The target is the oxidative stress genes repressor from Selenomonadaceae.

Target sequence: MLDNKKVTELLRKKGFKVTPQRLAIYNALCNTKAHPNAEMIFNKLQPYYPTMSLATIYKTVDILHEIGLINILNVGEDSFRYDANTSSHAHICCTECGRVDDIMIDFAKCVEEIASQSSYDVHRHQFYFYGTCAECKAKLNSKAKVS

Starting minibinder sequence: SNLSPEERAERARRLRRLQRVLDKIQVVAYKIIFRIYRVLERAGGRLSPEAIAQLERLKERLRQNPGAYEEVWNDILEVIAQ

Structure prediction before any mutation:
């Protein structure tokens, strides 16, 4: 993740305007572990930037992705989730509530073994896991006891 | 401008409506851009180099002209049907 000075330098180097809204969008992604979609970012920022449109969010995340500052997470929903942590890591999605959490296990040796076993040159990888989070497990257990 | 107060107010309302329409068009266009990314991620190994290049050009066309989203969507469907 980059501080505001480095983000400003990279945006300008790539020919993009630096605006308060664009910095706010990037900082919102840096300061959360919720892996928001564009509407979640919009709802979070709208009280502070009431004239900012949802289109501005989409345009900005496309720019940030193109310059390598964020990753797009395709967790199987209609909308993408966004992650400012571009380091290699995995994600786990709750199939009950849709929360997305980080799994910070180093998969480098696993990827090397996959490349060796398959004889592929591996150019990219993303690991997604799907399950039921602790909060949803607790809710389901409570319903089972009542019924 | 030589417009009356009522004419200025109506012009402002028309501009706000136009801006809302343009914003919606941009949202649709960017959603299609991200769907091109999804196609490239999931099916890129099965696509010819020409098909990949076509999808990249369609993505850039949408960035330049969000209003073309219906034509681009149809072109995407033709590319992936090959």
């Amino acid at each position: 993740m980059l501080d505001n000075k480095k983000v400003t330098e990279l945006l300008r180097k790539k020919g993009f305007k630096v605006t308060p809204q664009r910095l706010a969008i990037y900082n919102a992604l840096c300061n959360t572990k919720a892996h928001p979609n564009a509407e979640m970012i919009f709802n979070k920022l709208q009280p502070y930037y009431p004239t900012m449109s949802l289109a501005t969010i989409y345009k900005t995340v496309d720019i940030l992705h193109e310059i390598g500052l964020i990753n797009i997470l395709n967790v199987g929903e209609d909308s993408f989730r966004y992650d400012a942590n571009t380091s290699s890591h995995a994600h786990i999605c709750c199939t009950e509530c849709g929360r997305v959490d980080d799994i910070m296990i180093d998969f480098a040796k696993c990827v090397e073994e996959i490349a060796s076993q398959s004889s592929y040159d591996v150019h990219r990888h993303q690991f997604y896991f799907y399950g039921t989070c602790a909060e949803c497990k607790a809710k389901l257990n409570s319903k089972a006891k009542v019924s | 401008s030589n417009l009356s107060p009522e004419e200025r107010a109506e012009r402002a309302r028309r501009l706000r409506r136009l801006q809302r329409v343009l914003d919606k068009i941009q949202v649709v266009a960017y959603k299609i851009i991200f769907r091109i990314y999804r196609v490239l991620e999931r099916a890129g190994g099965r696509l010819s180099p020409e098909a990949i290049a076509q999808l990249e050009r369609l993505k850039e066309r949408l960035r330049q002209n969000p209003g073309a989203y219906e034509e681009v969507w149809n072109d995407i469907l033709e590319v992936i049907a090959q």

All structures and binding effects described here were computed rather than measured, and may be mistaken.

## Variant 1: Q26E

With the mutation Q26E, the binder was predicted to far outperform the starting design. Q26, on the binder's first helix, had only grazed target A55. Glutamate lay against target K59 and formed a salt bridge, a pairing of opposite charges that probably drove the gain. Binder R38 and R42 also gained hydrogen bonds to the target backbone. This variant became the template, the design on which further mutations were made.

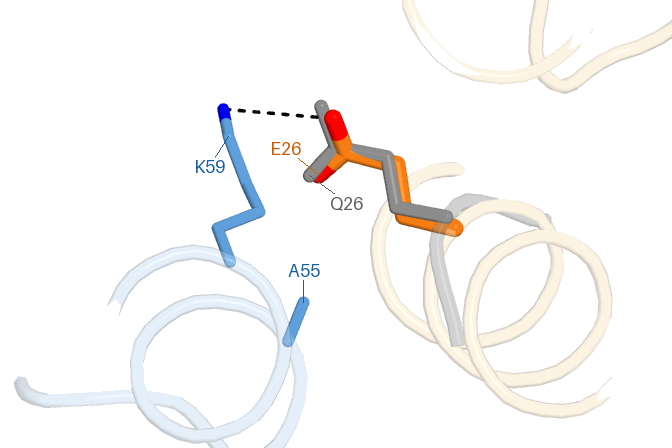
Q26E beside target A55 and K59, with the old side chain gray, the new one orange and target residues blue. Dashes in these pictures mark polar contacts in a single prediction; the text goes by what most predictions agree on, which may be fewer bonds.

## Variant 2: F34D

The F34D variant was dropped, with far worse predicted binding. On the first helix, F34 had nestled among target Y58, V61, D62, I72, F80 and Y82, whereas aspartate reached only F80. A small, charged side chain was presumably a poor substitute for a ring on this largely hydrophobic surface.

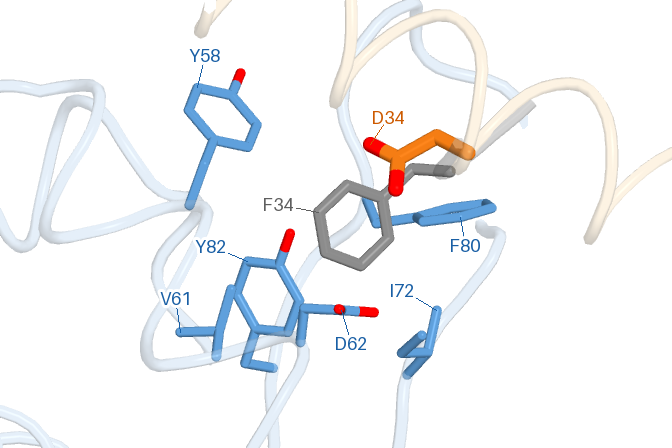
F34D among target Y58, V61, D62, I72, F80 and Y82.

## Variant 3: E26Q, V39I, N74Q

In the model, the binder mutations E26Q, V39I and N74Q appeared to weaken binding. Restoring glutamine removed the salt bridge to target K59, and the backbone hydrogen bonds gained earlier disappeared too. Binder positions 39 and 74 made no stable target contact before or after, so the reversion was the likeliest cause, though it was not isolated here.

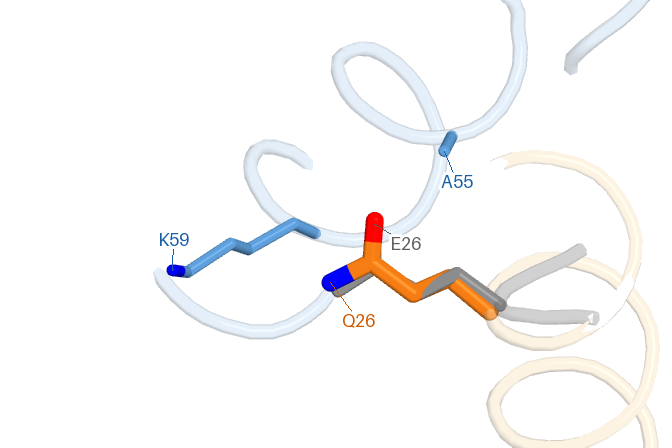
E26Q beside target A55 and K59.

## Variant 4: R35V

Modelled in complex with the target, the R35V variant seemed a much weaker binder. R35, on the first helix, had rested against target F80, while valine made no lasting contact. Binder R38 and R42 also lost hydrogen bonds to the backbone of target E77 and N74, respectively. The long arginine may have helped seat the helix against this target loop.

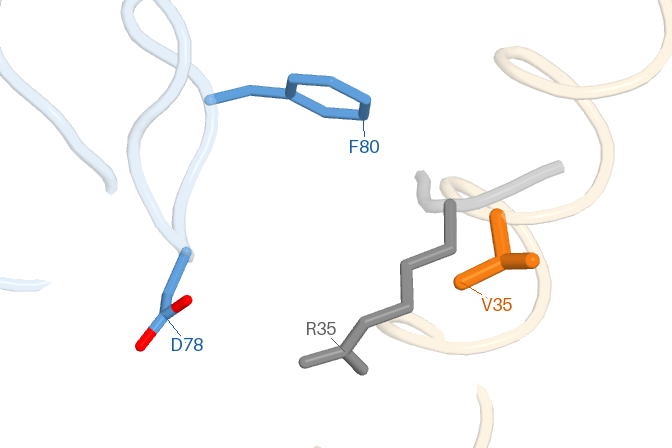
R35V near target D78 and F80.

## Variant 5: D23Y, Y30H, R63Y

Assessed together, D23Y, Y30H and R63Y left the binder far behind the template in predicted binding. Y23 reached target E39 and L54, and H30 no longer packed against target K59. On the second helix, Y63 traded arginine's salt bridges with target D62 and E66 for packing and a hydrogen bond to D62. The whole binder also sat differently, so blame could not be assigned to any one mutation.

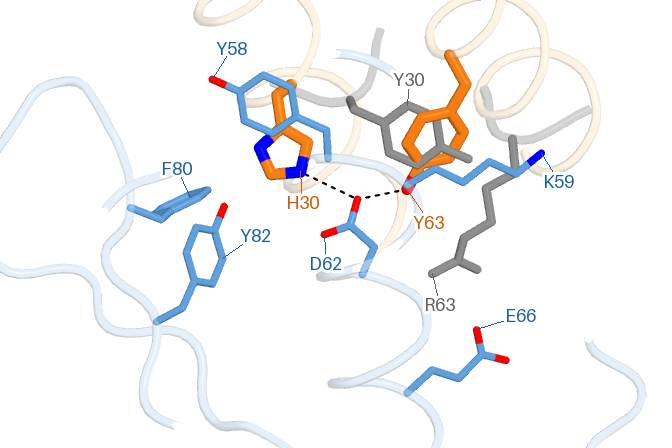
Y30H and R63Y with target Y58, K59, D62, E66 and F80.

## Variant 6: Y37K, G67A, I76T

The variant carrying Y37K, G67A and I76T was predicted to bind better and was kept as the new template. Y37, on the first helix, had hydrogen-bonded to target D62 and leaned on H65 and I72. Lysine formed salt bridges with target D62 and E66, and both touched and hydrogen-bonded to H65. Its positive charge plausibly suited this acidic patch. Binder positions 67, in a loop, and 76, on the third helix, had no stable target contacts, but indirect contributions remained possible.

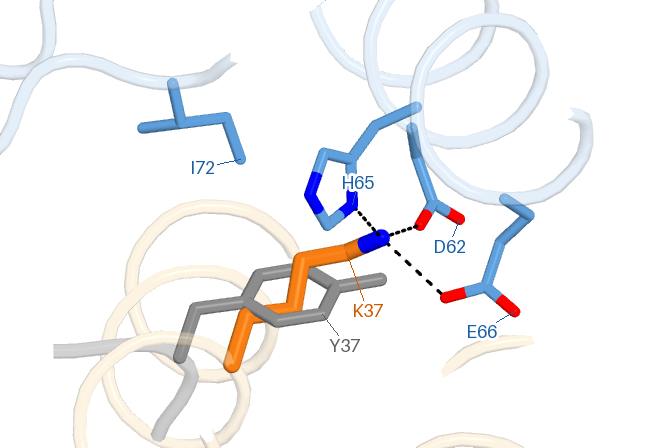
Y37K with target D62, H65, E66 and I72.

## Variant 7: E6A, K37D, E41R

In the model, E6A, K37D and E41R appeared to make binding far worse. D37 lost lysine's salt bridges and put a negative charge near target E66, where repulsion would be expected. R41 kept a backbone hydrogen bond to target R124 but lost glutamate's bonds to target N74 and Q126. Binder position 6 stayed out of the interface.

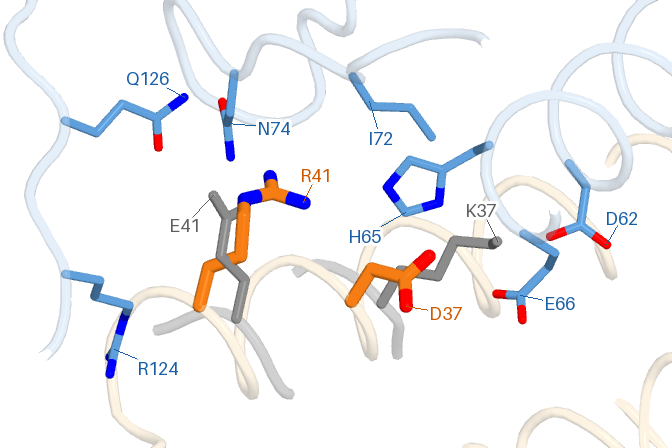
K37D and E41R with target D62, H65, E66, N74, R124 and Q126.

## Variant 8: K37D, R42E, E78A

The combination of K37D, R42E and E78A was discarded, its computed binding far poorer. Here D37 sat close to both acidic target residues, D62 and E66. E42 lost arginine's hydrogen bond to the backbone of target N74, while binder position 78 had no lasting contact either way. Charge repulsion was again plausible, but its share could not be separated out.

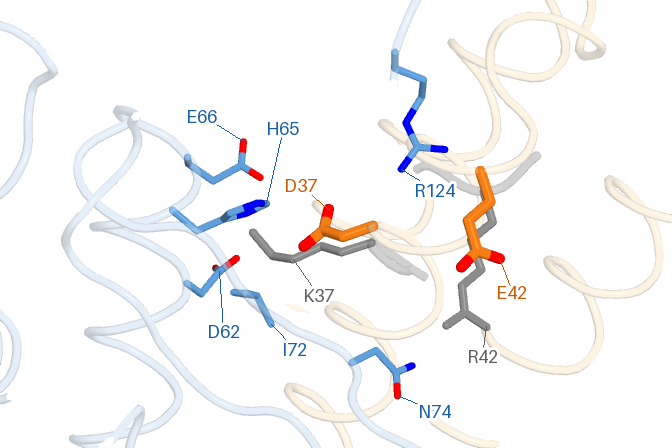
K37D and R42E with target D62, H65, E66, N74 and R124.

## Variant 9: K37S

The K37S variant, modelled on the target, seemed a far weaker binder. Serine only brushed target H65 and E66, and binder R38 lost contacts with target N74, G76 and F80. This single mutation showed that a large predicted loss needed no added negative charge: removing lysine's reach and positive charge was apparently enough.

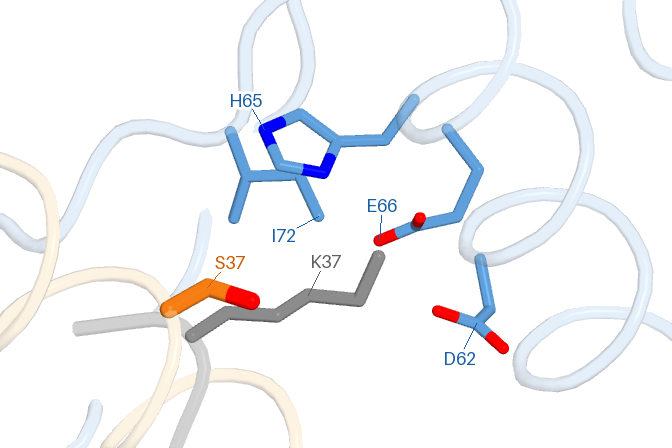
K37S with target D62, H65, E66 and I72.

## Variant 10: D23N

With D23N, the binder was predicted to perform much like the template, which was retained. Aspartate and asparagine both merely skimmed target S53 and A55. The charge probably mattered little because this first-helix position lay at the fringe of the interface.

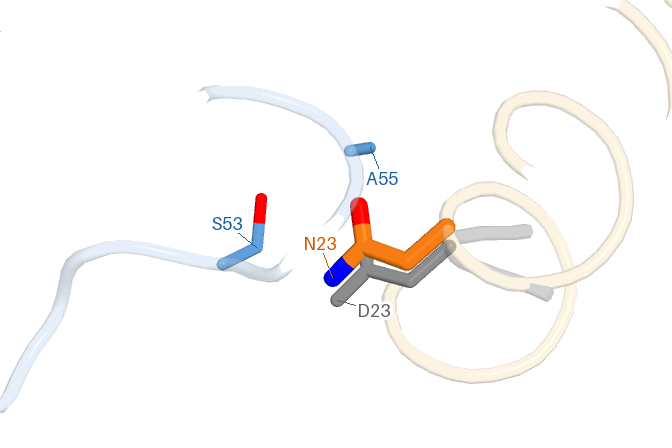
D23N near target S53 and A55.

## Variant 11: D23N, V27I, K37N

The D23N, V27I and K37N variant was set aside, as it was expected to bind far worse. N23 settled against target A55, and I27 kept valine's contacts with target L54, A55 and Y58. N37, however, lost lysine's salt bridges, making it the leading suspect given the serine result. Binder E26 also lost its bridge to target K59, so the nearby mutations could not be cleared.

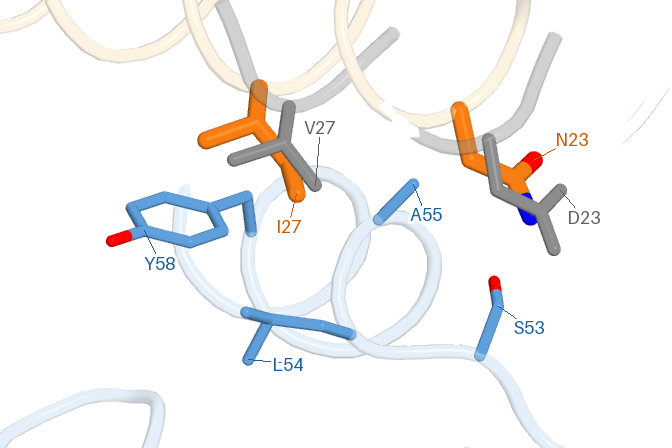
V27I and D23N with target S53, L54, A55 and Y58.

## Variant 12: Y30R, F34R, E41R

In the model, Y30R, F34R and E41R appeared to leave the binder far worse at binding. It could not be placed reliably, so its new contacts were unknown. In the template, Y30 and F34 had both pressed against target Y58 and its neighbors. Replacing these rings with flexible, charged side chains may have dismantled the central packing.

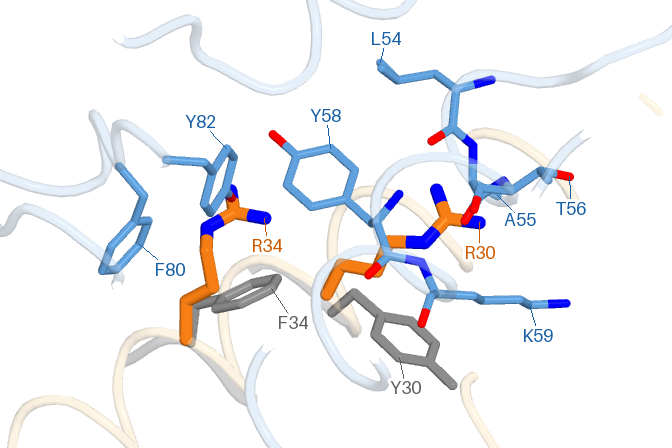
F34R and Y30R laid onto the template's pose, with target Y58, K59, F80 and Y82.

## Variant 13: D23T, K31Y, R35E

Modelled with the target, the D23T, K31Y and R35E variant seemed much weaker, and no dependable binding position emerged to explain why. In the template, K31 had lain against target Y58, and R35 had formed a salt bridge with target D78. Glutamate could have turned that attraction into repulsion, but this was only an inference from the old contacts.

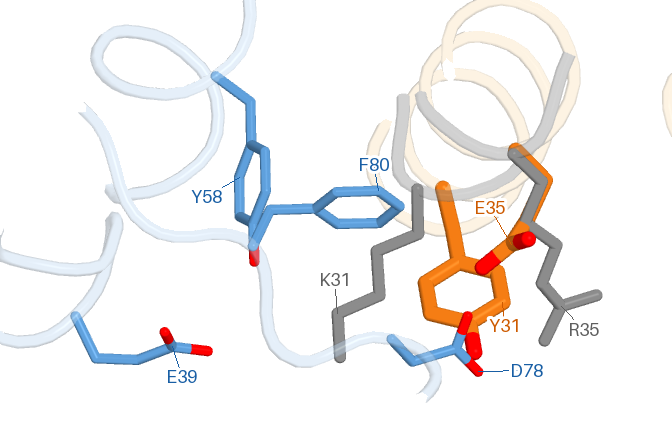
K31Y and R35E laid onto the template's pose, with target E39, Y58, D78 and F80.

## Variant 14: R38K

Assessed alone, R38K roughly matched the template in predicted binding and was not carried forward. On the first helix, arginine had hydrogen-bonded to target N74 and the G76 backbone, and touched F80. Lysine stayed against target N74 but bonded to the backbone of I72 instead. A long, positive side chain could apparently engage this region in more than one way.

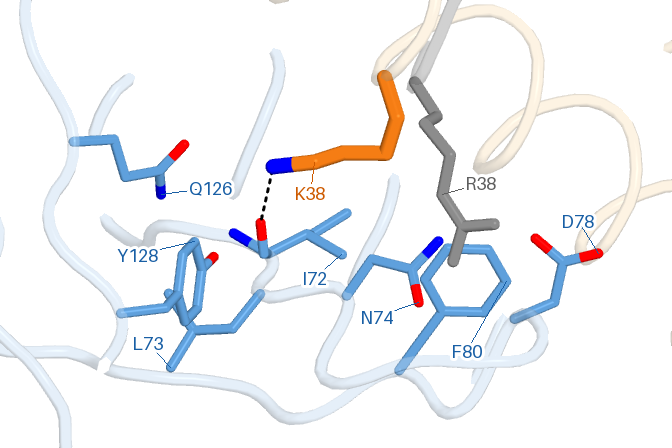
R38K with target I72, N74, D78 and F80.

## Variant 15: Y30T, K37Y, R42G

The Y30T, K37Y and R42G variant was dropped for far weaker predicted binding. Its placement was too uncertain to reveal new contacts. The mutations removed a ring that had covered target Y58, K59 and D62, the charge paired with target D62 and E66, and a side chain bonded to target N74. Any of these losses could have contributed.

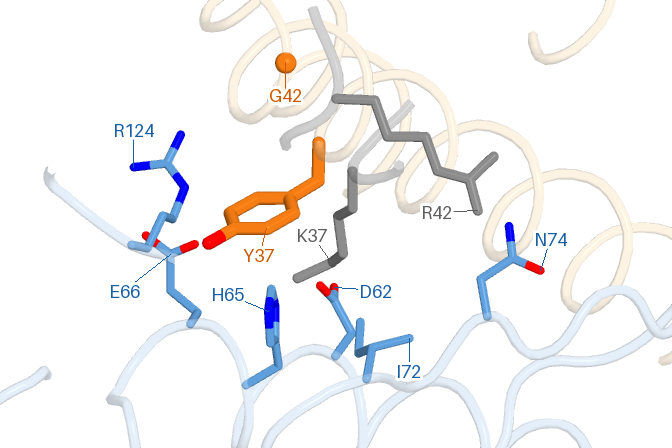
K37Y and R42G with target D62, H65, E66, N74 and R124.

## Variant 16: R38N, R42D, R63G

In the model, R38N, R42D and R63G appeared to weaken binding greatly. N38 retained contacts with target N74 and F80 but not G76. D42 lost the hydrogen bond to the backbone of target N74, and G63 gave up the salt bridges with target D62 and E66. Stripping so much positive charge from a face opposite acidic residues was a likely collective cause.

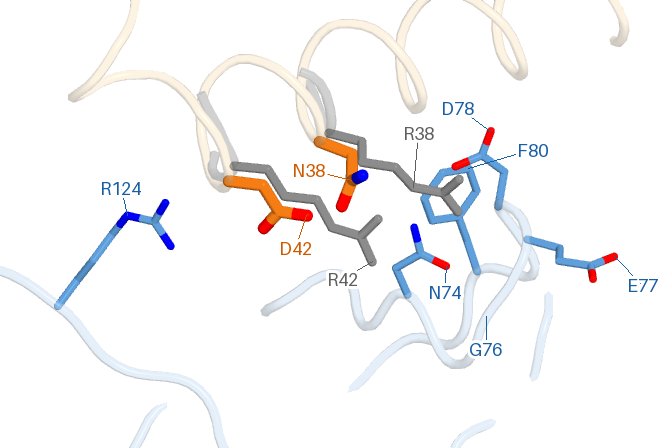
R38N and R42D with target N74, G76, E77, D78, F80 and R124.

## Variant 17: K37T

In the modelled complex, the K37T variant seemed a far weaker binder. Threonine scarcely reached target H65 and formed no salt bridges, while binder R38 again lost contacts with target N74, G76 and F80. As with serine, a short, neutral side chain appeared unable to replace lysine.

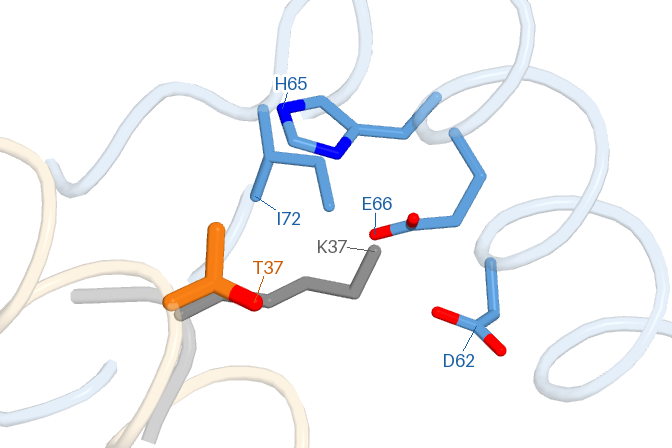
K37T with target D62, H65, E66 and I72.

## The final design

Variant 6 was the best overall and was predicted to bind far better than the starting design. It carried Q26E, Y37K, G67A and I76T.

Final sequence: SNLSPEERAERARRLRRLQRVLDKIEVVAYKIIFRIKRVLERAGGRLSPEAIAQLERLKERLRQNPAAYEEVWNDTLEVIAQ

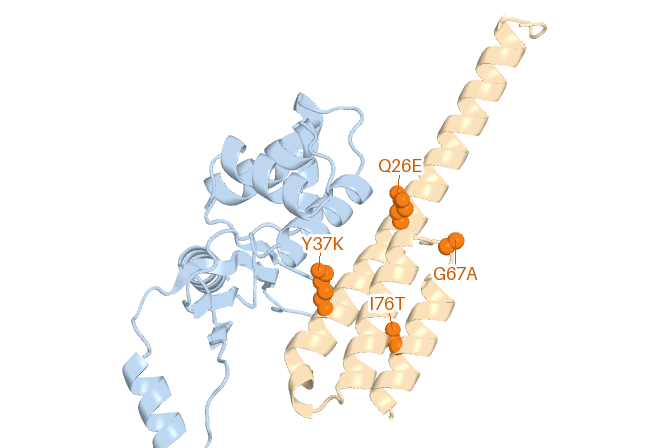
The final complex, with the target pale blue, the binder pale orange and side chains that differ from the start as orange spheres.

## What the target wanted

The predictions favored a first helix with a hydrophobic, aromatic center. Binder F34 packed among target Y58, V61, I72, F80 and Y82, while binder V27, Y30 and K31 gathered around target Y58. Of these binder positions, only 34 was mutated alone.

Around that center, the predictions favored complementary charges: glutamate at binder position 26 for target K59, arginine at 35 for target D78 and F80, and lysine at 37 for target D62 and E66. From the second helix, binder R63 bridged to the same acidic pair, and the binder's own K59 to target E66. Binder R38, E41 and R42 supplied hydrogen bonds around target N74. Lysine was tolerated at binder position 38, as was asparagine at 23.

The predictions disfavored aspartate in place of the ring at 34, valine at 35, and short side chains at 37. Variants with acidic residues at 35, 37 or 42 also fared badly, though always alongside other mutations. Overall, the favored binder kept its aromatic packing and met the target's surrounding charges with opposite ones, on side chains long enough to reach them.